# Mutating a nanobody against RsfS

The target is the ribosomal silencing factor RsfS from Actinomycetota: MNARGARALDAREHALLAAEAASDKKAVDLIAMNVADQLVVTDYFVIATGTSDRHVATIAEAVERRMRDAGVHCIGREGEREARWILLDFGDVVMHVFQPAEREFYRLDKLWNDAERLALPEEIASPETAGAGAGAPDGE

The starting nanobody, numbered sequentially rather than by an antibody scheme: EVQLVESGGGLVQTGDSLRLSCAASGSIPNLWYMAWFRQAPGKQRELVARVYPSGSTYYADFAKVRFTISRDTAKQTVYLQMSSLRPEDTAVYYCAVVTLSQSYWGQGTQVTVSS

Predicted starting complex, target first:
């Protein structure tokens, strides 16, 4: 028998893990939001942008693999066929990976403008192409 | 605003079947899924099943064999078909409609399974 139910701190750690996995694949505009009070059914949304359908799919696959390696299984998936917006439901965390047009159209971060943002370490929130991790403007 | 109307609960015997229904009224922009949850006396509310707009489903382990979730998109209605009911299925069953910005909950319908 594996450990019983996660503590509230486990949900935060799972959100950070999902964000890190997305960042490792060069996801853009990463944010994480505490949605627990209003949605009740989940604790965090993690939102990322990929620049193409292949990039979106790559990000989503990496997130699912990293979460699975940590014992967090995906219980719902939507949008994988076209990869314009992939949703991965991990129970206490939901990963959203958008292409830019879909990110702007749905405006999840604006919809949740009043939600508490989970502070992401800078190296995760703004992944860099340089190995040194120096901050650079995105869009090179 | 979304309003949910649940029906189909009641008192039944071990081995019986019941079908729960939940009709949602109003526009549901950005629907993520519809679901059934249950809460037995003295226990925490637990997921029974979810159904996504694609038609994909997810079931809790206790529900996988005996329960089926489905929906009628035209009526904005979600169903839970429960078969081979046992006393341990006794609970208040709650319908949920979850969008990307808010969850809506029914008031619950009681299911009681006697020996």
């Amino acid at each position: 028998m594996n450990a019983r139910g996660a503590r509230a701190l486990d949900a935060r750690e799972h959100a950070l893990l999902a964000a890190e996995a997305a960042s490792d694949k060069k996801a853009v505009d990463l944010i994480a939001m505490n949605v627990a009070d209003q949605l009740v059914v989940t604790d965090y949304f993690v939102i990322a942008t990929g620049t193409s359908d292949r990039h979106v799919a790559t990000i989503a696959e990496a997130v699912e693999r990293r979460m699975r390696d940590a014992g967090v299984h995906c219980i719902g998936r939507e949008g994988e066929r076209e990869a314009r917006w992939i949703l991965l439901d991990f129970g206490d965390v939901v990963m959203h990976v958008f292409q830019p047009a879909e990110r702007e159209f749905y405006r999840l971060d604006k919809l949740w403008n009043d939600a508490e943002r989970l502070a992401l370490p800078e190296e995760i929130a703004s992944p860099e192409t340089a190995g040194a991790g120096a901050g650079a403007p995105d869009g090179e | 605003e979304v309003q949910l109307v649940e029906s189909g609960g009641g008192l039944v015997q071990t081995g019986d079947s019941l079908r729960l229904s939940c009709a949602a009224s109003g526009s549901i922009p950005n629907l993520w899924y519809m679901a059934w949850f249950r809460q037995a006396p003295g226990k925490q509310r637990e997921l029974v099943a979810r159904v996504y707009p694609s038609g994909s489903t997810y079931y809790a382990d206790f529900a996988k064999v005996r329960f089926t979730i489905s929906r009628d998109t035209a009526k904005q209605t979600v169903y839970l078909q429960m078969s081979s009911l046992r006393p341990e299925d006794t609970a208040v069953y709650y319908c949920a409609v979850v969008t990307l910005s808010q969850s809506y909950w029914g008031q619950g319908t009681q299911v009681t399974v006697s020996s």

Nothing here is measured experimentally: all structures and binding effects are computational predictions.

## Ser101 to Gly

Introducing Ser101 to Gly into the binder leaves its predicted affinity about the same. This CDR3 serine only grazes the target's Leu39, Leu111 and Trp112, and glycine does likewise. The side chain seems to contribute little, and the starting design remains the incumbent.

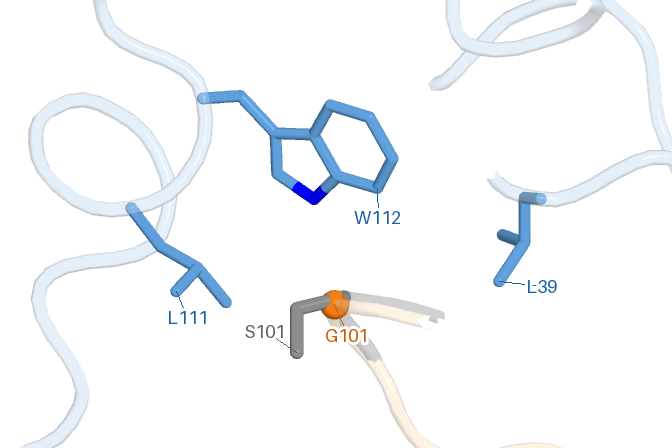
Ser101 to Gly beside the target's Leu39, Leu111 and Trp112, with the old side chain in gray, the new residue in orange and the target's residues in blue. Dashes in these pictures mark polar contacts in a single prediction; a bond that most other predictions lack is treated as absent in the text.

## Arg50 to Lys

If Arg50 in CDR2 is changed to Lys, binding is predicted to be far better. Both residues form a salt bridge with the target's Asp89, so the difference may lie in how the slimmer lysine lets the binder settle. The binder's Ser54 gains a backbone hydrogen bond to the target's Glu78, and its Ser101 gains one to Gln38. Meanwhile, its Tyr33 and Ser103 stop resting against the target's Val41 and Leu39, respectively. This variant becomes the incumbent.

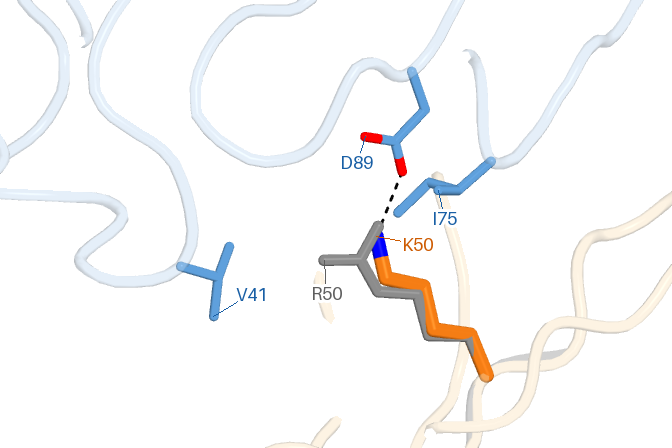
Arg50 to Lys, with the target's Val41, Ile75 and Asp89.

## Trp32 to Arg and Lys50 to Arg

In silico, the variant combining Trp32 to Arg and Lys50 to Arg falls far below the incumbent in affinity. No reliable pose emerges. In the incumbent, Trp32 of CDR1 lies against the target's Thr42, Leu87, Asp89 and Val94, a largely nonpolar patch that may suit a charged side chain poorly. But restoring Arg50 already undoes a large gain, so the effect of Arg32 is unclear. Neither mutation is kept.

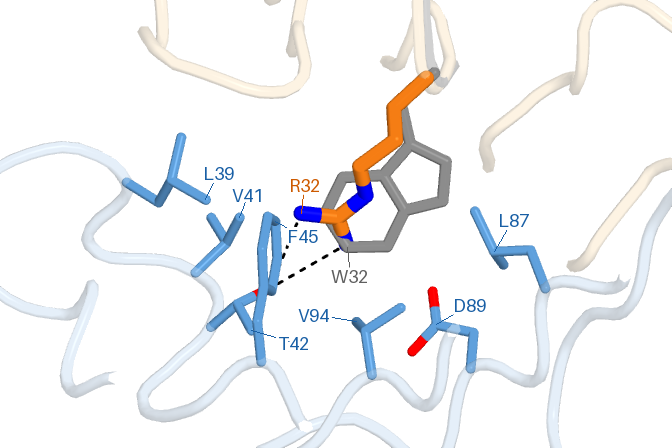
Trp32 to Arg, with target residues including Thr42, Leu87, Asp89 and Val94.

## Ser54 to Lys and Ser103 to Met

With Ser54 to Lys and Ser103 to Met, the binder is expected to bind much less avidly. The incumbent's Ser54, in CDR2, hydrogen-bonds to the target's Glu78 through both backbone and side chain, while its Ser103, in CDR3, bonds to the backbone of the target's Leu39. Both mutations swap a short hydroxyl-bearing side chain for a long one. The variant cannot be placed on the target with confidence, and neither mutation can be singled out. Both serines stay.

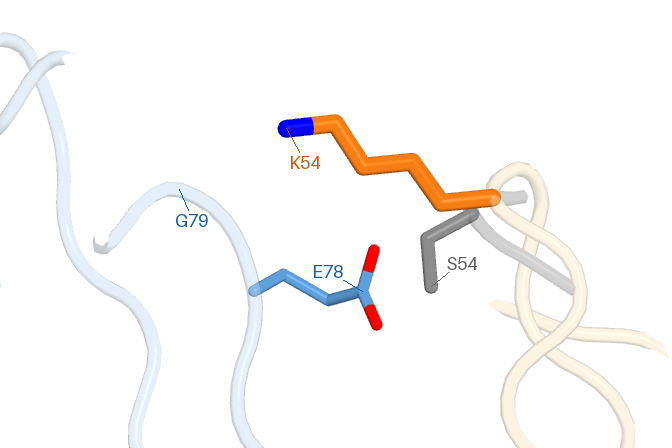
Ser54 to Lys near the target's Glu78 and Gly79, with the variant overlaid on the earlier design's pose.

## Val98 to Ile

Should Val98 to Ile be adopted, the target is predicted to be held about equally tightly. This CDR3 valine touches the target's Leu39 and Val41, while isoleucine touches only Val41. Either branched, nonpolar side chain appears adequate here, and the incumbent is unchanged.

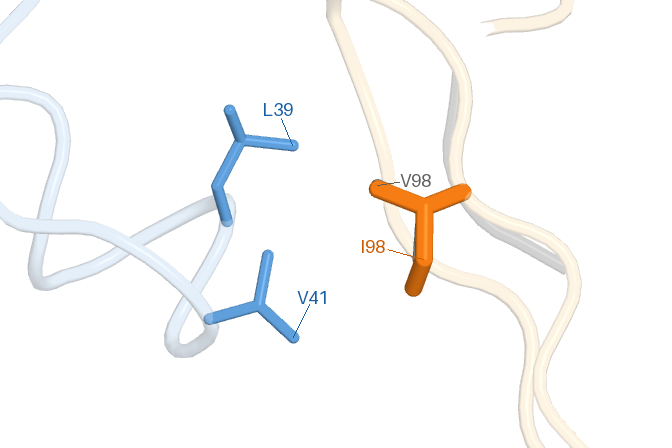
Val98 to Ile, with the target's Leu39 and Val41.

## Leu100 to Val

In the Leu100 to Val variant, the modelled interaction with the target is strengthened. Both CDR3 residues nestle against the target's Trp85 and Leu108 and make a backbone hydrogen bond to its Trp112, so the contacts do not explain the gain. One possibility is that valine, which branches right next to the backbone, steadies the loop. Val100 joins Lys50 in the new incumbent.

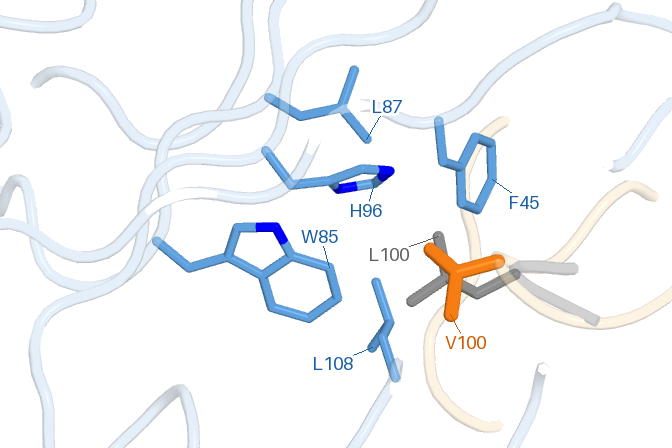
Leu100 to Val among the target's Phe45, Trp85, Leu87, His96 and Leu108.

## Trp32 to Leu and Val98 to Ile

Introducing Trp32 to Leu together with Val98 to Ile raises the binder's predicted affinity. The tryptophan spreads across the target's Leu39, Thr42, Leu87, Asp89 and Val94, whereas leucine settles against Phe45. Position 98 keeps its contact with the target's Val41. Elsewhere, the binder's Ser56 gains a hydrogen bond to the target's Glu78, and its Ser103 gains one to the backbone of Gln38.

Ile98 alone made little difference earlier, which points to Leu32, though the two could act together. A less bulky side chain may let the rest of the binder seat better. Both mutations are carried forward.

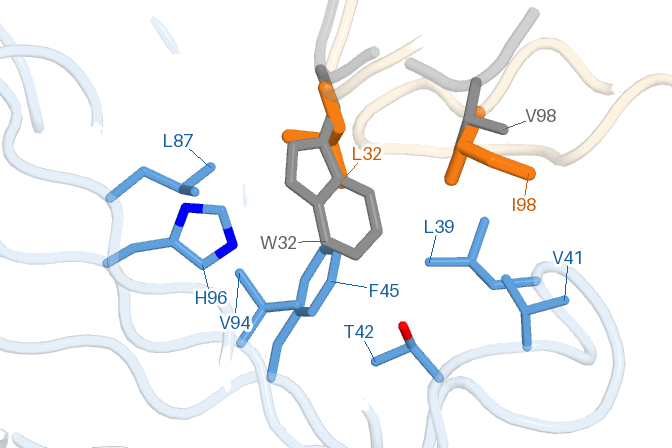
Trp32 to Leu and Val98 to Ile, with target residues including Leu39, Val41, Phe45 and Leu87.

## Tyr52 to Lys

If Tyr52 is mutated to Lys, computed binding is far poorer. This CDR2 tyrosine lies across the target's Gly76, Glu78 and Asp89 and hydrogen-bonds to Asp89. Lysine might seem a natural partner for those acidic residues, yet the variant has no dependable pose. A flexible, charged chain apparently cannot replace a flat ring with a well-placed hydroxyl. Tyr52 stays.

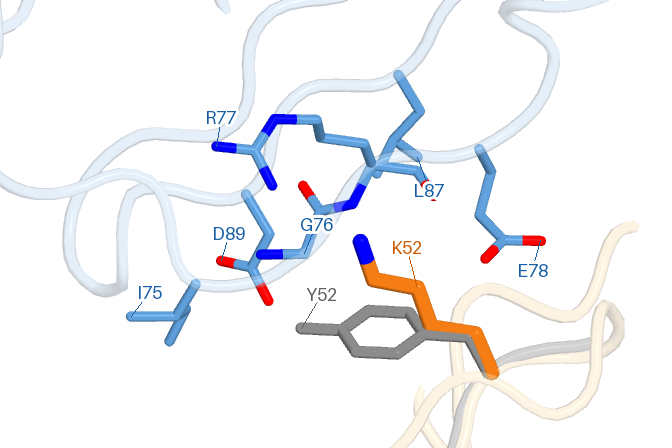
Tyr52 to Lys near the target's Gly76, Glu78 and Asp89, with the variant superimposed on the earlier design's pose.

## Asn30 to Trp and Ser103 to Arg

In silico, the variant with Asn30 to Trp and Ser103 to Arg declines sharply in affinity relative to the incumbent. In CDR1, tryptophan keeps the asparagine's contact with the target's Tyr106 and also reaches Leu111. In CDR3, arginine leans on the target's Leu39 and Val40 but loses the serine's hydrogen bonds to the backbone of Gln38 and Leu39. Added bulk at either site, or charge beside nonpolar residues, could be responsible. Both mutations are dropped.

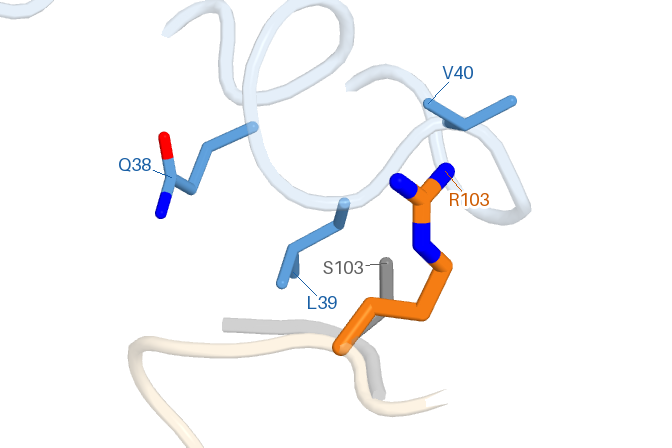
Ser103 to Arg, with the target's Gln38, Leu39 and Val40.

## Leu32 to Thr

With Leu32 to Thr, the binder is predicted to bind less avidly. Threonine gives up the leucine's contact with the target's Phe45 and merely brushes Leu87. It is shorter and more polar, and probably fills this hydrophobic site less well. The incumbent keeps Leu32.

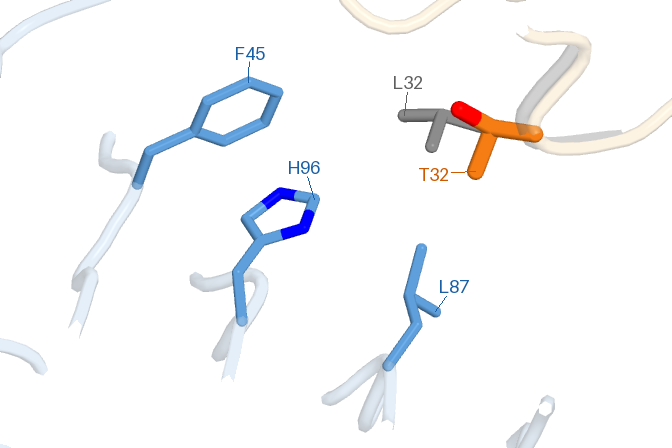
Leu32 to Thr, with the target's Phe45, Leu87 and His96.

## Val100 to Ile

Should Val100 to Ile be adopted, the expected hold on the target is about as tight as before. Isoleucine retains the contacts with the target's Trp85 and Leu108 and the backbone bond to Trp112, and extends to Leu111. The binder's Leu32 and Ile98 also pick up the target's Trp85 and Leu39, respectively, without evident benefit.

Isoleucine is as large as leucine but branches like valine, which suggests that shape matters more than size here. Val100 remains.

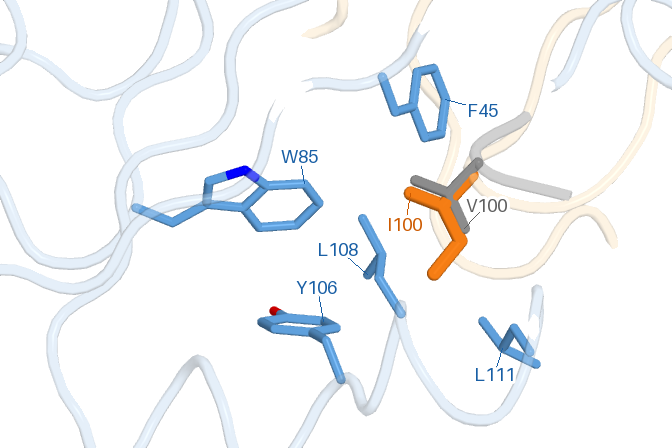
Val100 to Ile, with target residues including Trp85, Leu108 and Leu111.

## Pro53 to Leu and Tyr58 to Asn

In the variant carrying Pro53 to Leu and Tyr58 to Asn, the predicted interaction is greatly weakened. Both sites are in CDR2. Proline rests against the target's Glu78, which leucine hardly reaches. Asparagine keeps the tyrosine's contact with the target's Ile75 and adds a hydrogen bond to its backbone. Losing the proline's rigidity, the tyrosine's broad ring, or both may outweigh that bond. The incumbent stands.

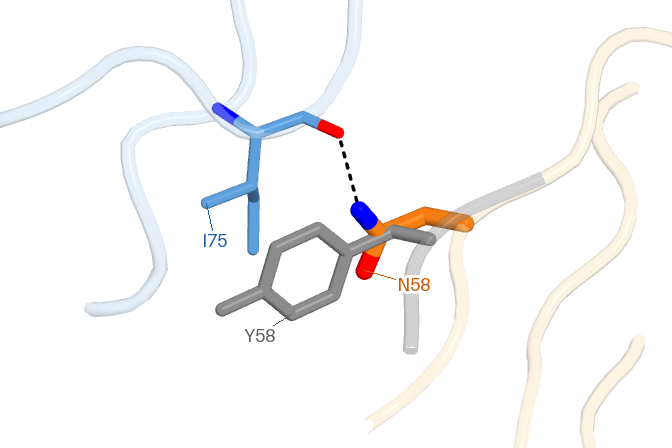
Tyr58 to Asn beside the target's Ile75.

## Ser103 to Pro

Introducing Ser103 to Pro keeps the binder's computed affinity roughly where it is. Proline still touches the target's Leu39, but the serine's hydrogen bonds to the backbone of Gln38 and Leu39 disappear. Those bonds therefore look dispensable, unless the stiffer loop compensates for them. The incumbent retains Ser103.

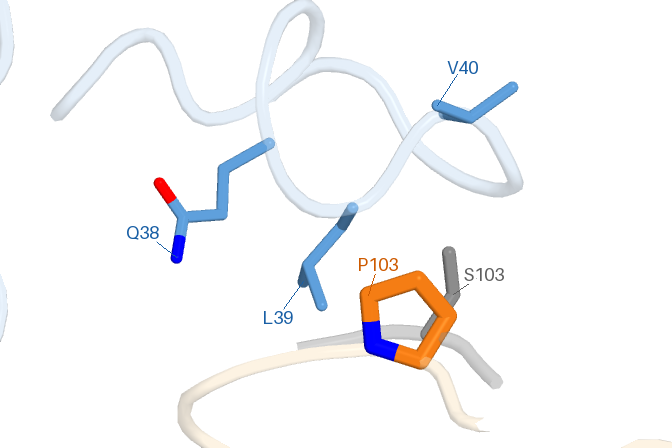
Ser103 to Pro, with the target's Gln38, Leu39 and Val40.

## Asn30 to Phe

If Asn30 is replaced by Phe, binding is predicted to be comparable. Phenylalanine keeps the contact with the target's Tyr106 and adds one with Phe105. The site evidently has room for an aromatic ring but seems to gain little from it, so Asn30 stays.

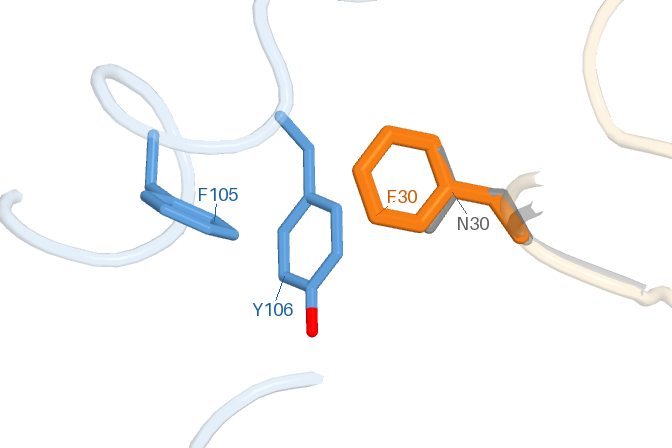
Asn30 to Phe, with the target's Phe105 and Tyr106.

## Tyr52 to Ser

In silico, the Tyr52 to Ser variant has much lower affinity than the incumbent. Serine hydrogen-bonds to the target's Glu78, but no longer covers Gly76, Glu78 and Asp89 or bonds to Asp89. The binder's Tyr33 steps in to contact and hydrogen-bond with Asp89. Its Ser56 loses the bond to the target's Glu78, its Ser103 stops resting on Leu39, and its Trp105 slides from Val41 to Val40.

Together with the lysine result, this suggests that position 52 needs the tyrosine's ring and reach. The mutation is dropped.

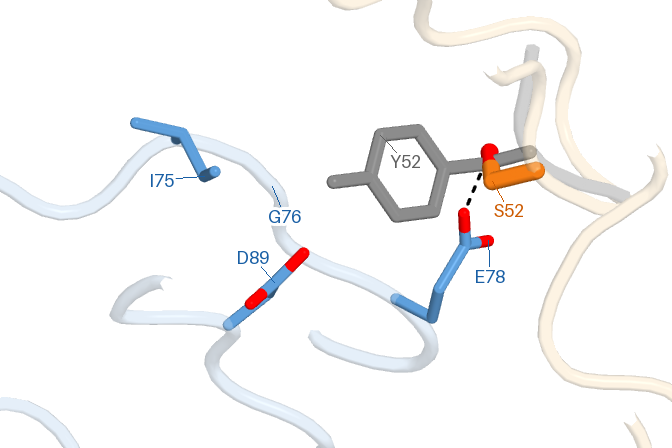
Tyr52 to Ser, with the target's Ile75, Gly76, Glu78 and Asp89.

## Leu32 to Val

With Leu32 to Val, the modelled binder grips the target less avidly. Valine meets the target's Leu87 instead of Phe45. It has roughly threonine's shape without the hydroxyl, so polarity alone is unlikely to explain the threonine result. Both seem too short to reach Phe45, and Leu32 is retained.

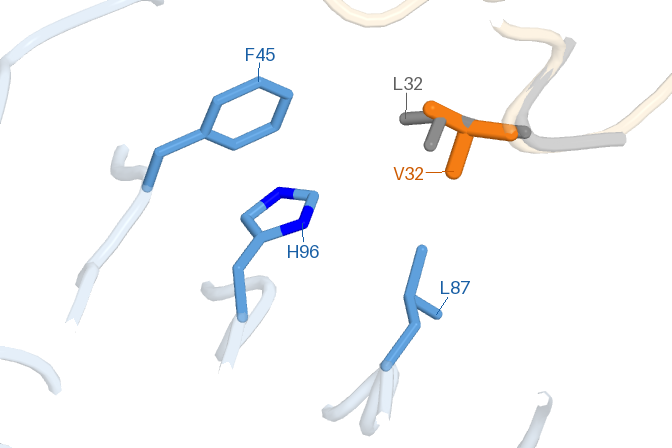
Leu32 to Val, with the target's Phe45, Leu87 and His96.

## Ile98 to Arg

Should Ile98 to Arg be adopted, the target is predicted to be held far more weakly. Arginine leaves the target's Val41 to form a salt bridge with Asp43 and touch Phe45. The binder's framework residue Phe37 also loses Val41, and its Ser103 loses hydrogen bonds to the backbone of the target's Gln38 and Leu39. The binder's Leu32 gains the target's Trp85 and His96, and its Ser101 gains Leu111.

These new contacts apparently cannot repay the disruption of the nonpolar cluster around Val41. Ile98 stays.

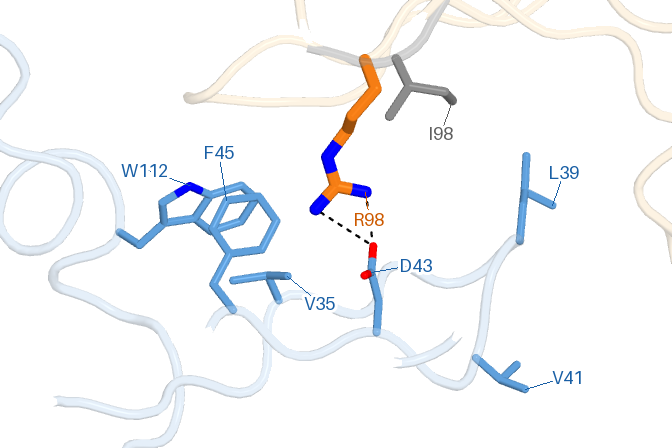
Ile98 to Arg, with target residues including Val41, Asp43 and Phe45.

## Leu32 to Asn

In the Leu32 to Asn variant, the computed interaction is much weaker. The contact with the target's Phe45 vanishes, asparagine finds no stable partner, and the binder shifts on the target. Its Ser56 and Ser103 lose their hydrogen bonds to the target's Glu78 and the Gln38 backbone, respectively. Asparagine resembles leucine in outline but is polar, so this site seems to need hydrophobicity as well as reach. The incumbent is unchanged.

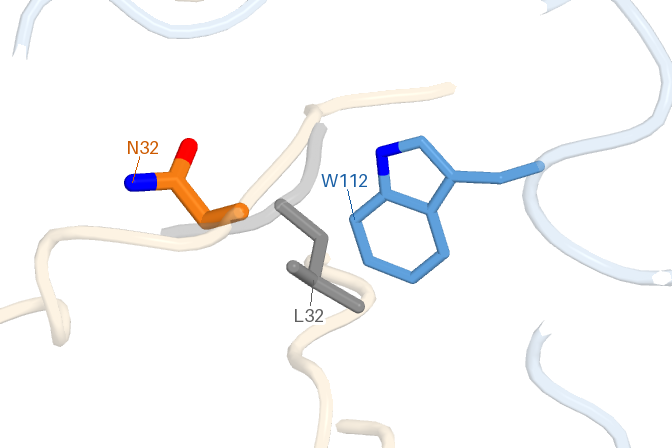
Leu32 to Asn, with the target's Trp112 drawn and the old binder overlaid on the new pose.

## The resulting design and what RsfS wants

The best design carries Trp32 to Leu, Arg50 to Lys, Val98 to Ile and Leu100 to Val. It is predicted to bind far better than the starting nanobody, with a confidently modelled interface.

Its sequence is: EVQLVESGGGLVQTGDSLRLSCAASGSIPNLLYMAWFRQAPGKQRELVAKVYPSGSTYYADFAKVRFTISRDTAKQTVYLQMSSLRPEDTAVYYCAVITVSQSYWGQGTQVTVSS

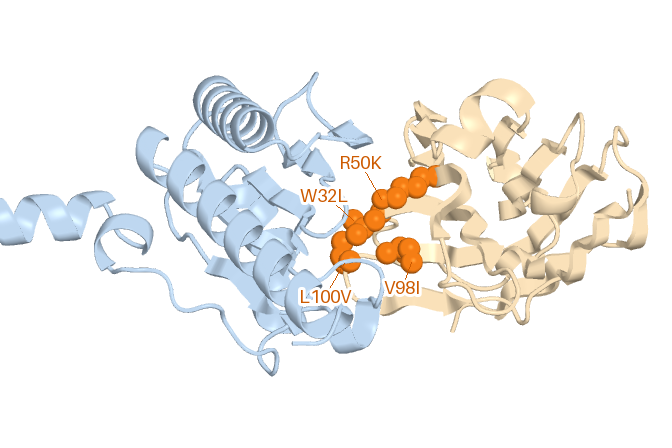
The whole final complex, with the target in pale blue, the binder in pale orange and the side chains that differ from the start as orange spheres.

The predictions favor a precise polar fit between CDR2 and the target's Glu78 and Asp89. That means lysine rather than arginine at binder position 50 for the salt bridge, and tyrosine at 52 to cover the surface and hydrogen-bond to Asp89. The binder's Ser54 and Ser56 bond to Glu78, while its Pro53 and Tyr58 rest on Glu78 and Ile75, though none of these is tested alone.

On the nonpolar surfaces, the predictions favor modest, well-shaped side chains: leucine at binder position 32 against the target's Phe45, and valine or isoleucine at 100 against Trp85 and Leu108. Valine or isoleucine also suits position 98, which joins the binder's Phe37 and Trp105 around the target's Val41. Binder positions 30, 101 and 103 are more forgiving, accepting phenylalanine, glycine and proline, respectively.

The predictions argue against short or polar residues at 32, arginine at 98, and lysine or serine at 52. They also caution against judging a mutation by the contacts it adds, since a new salt bridge or hydrogen bond can accompany much weaker predicted binding.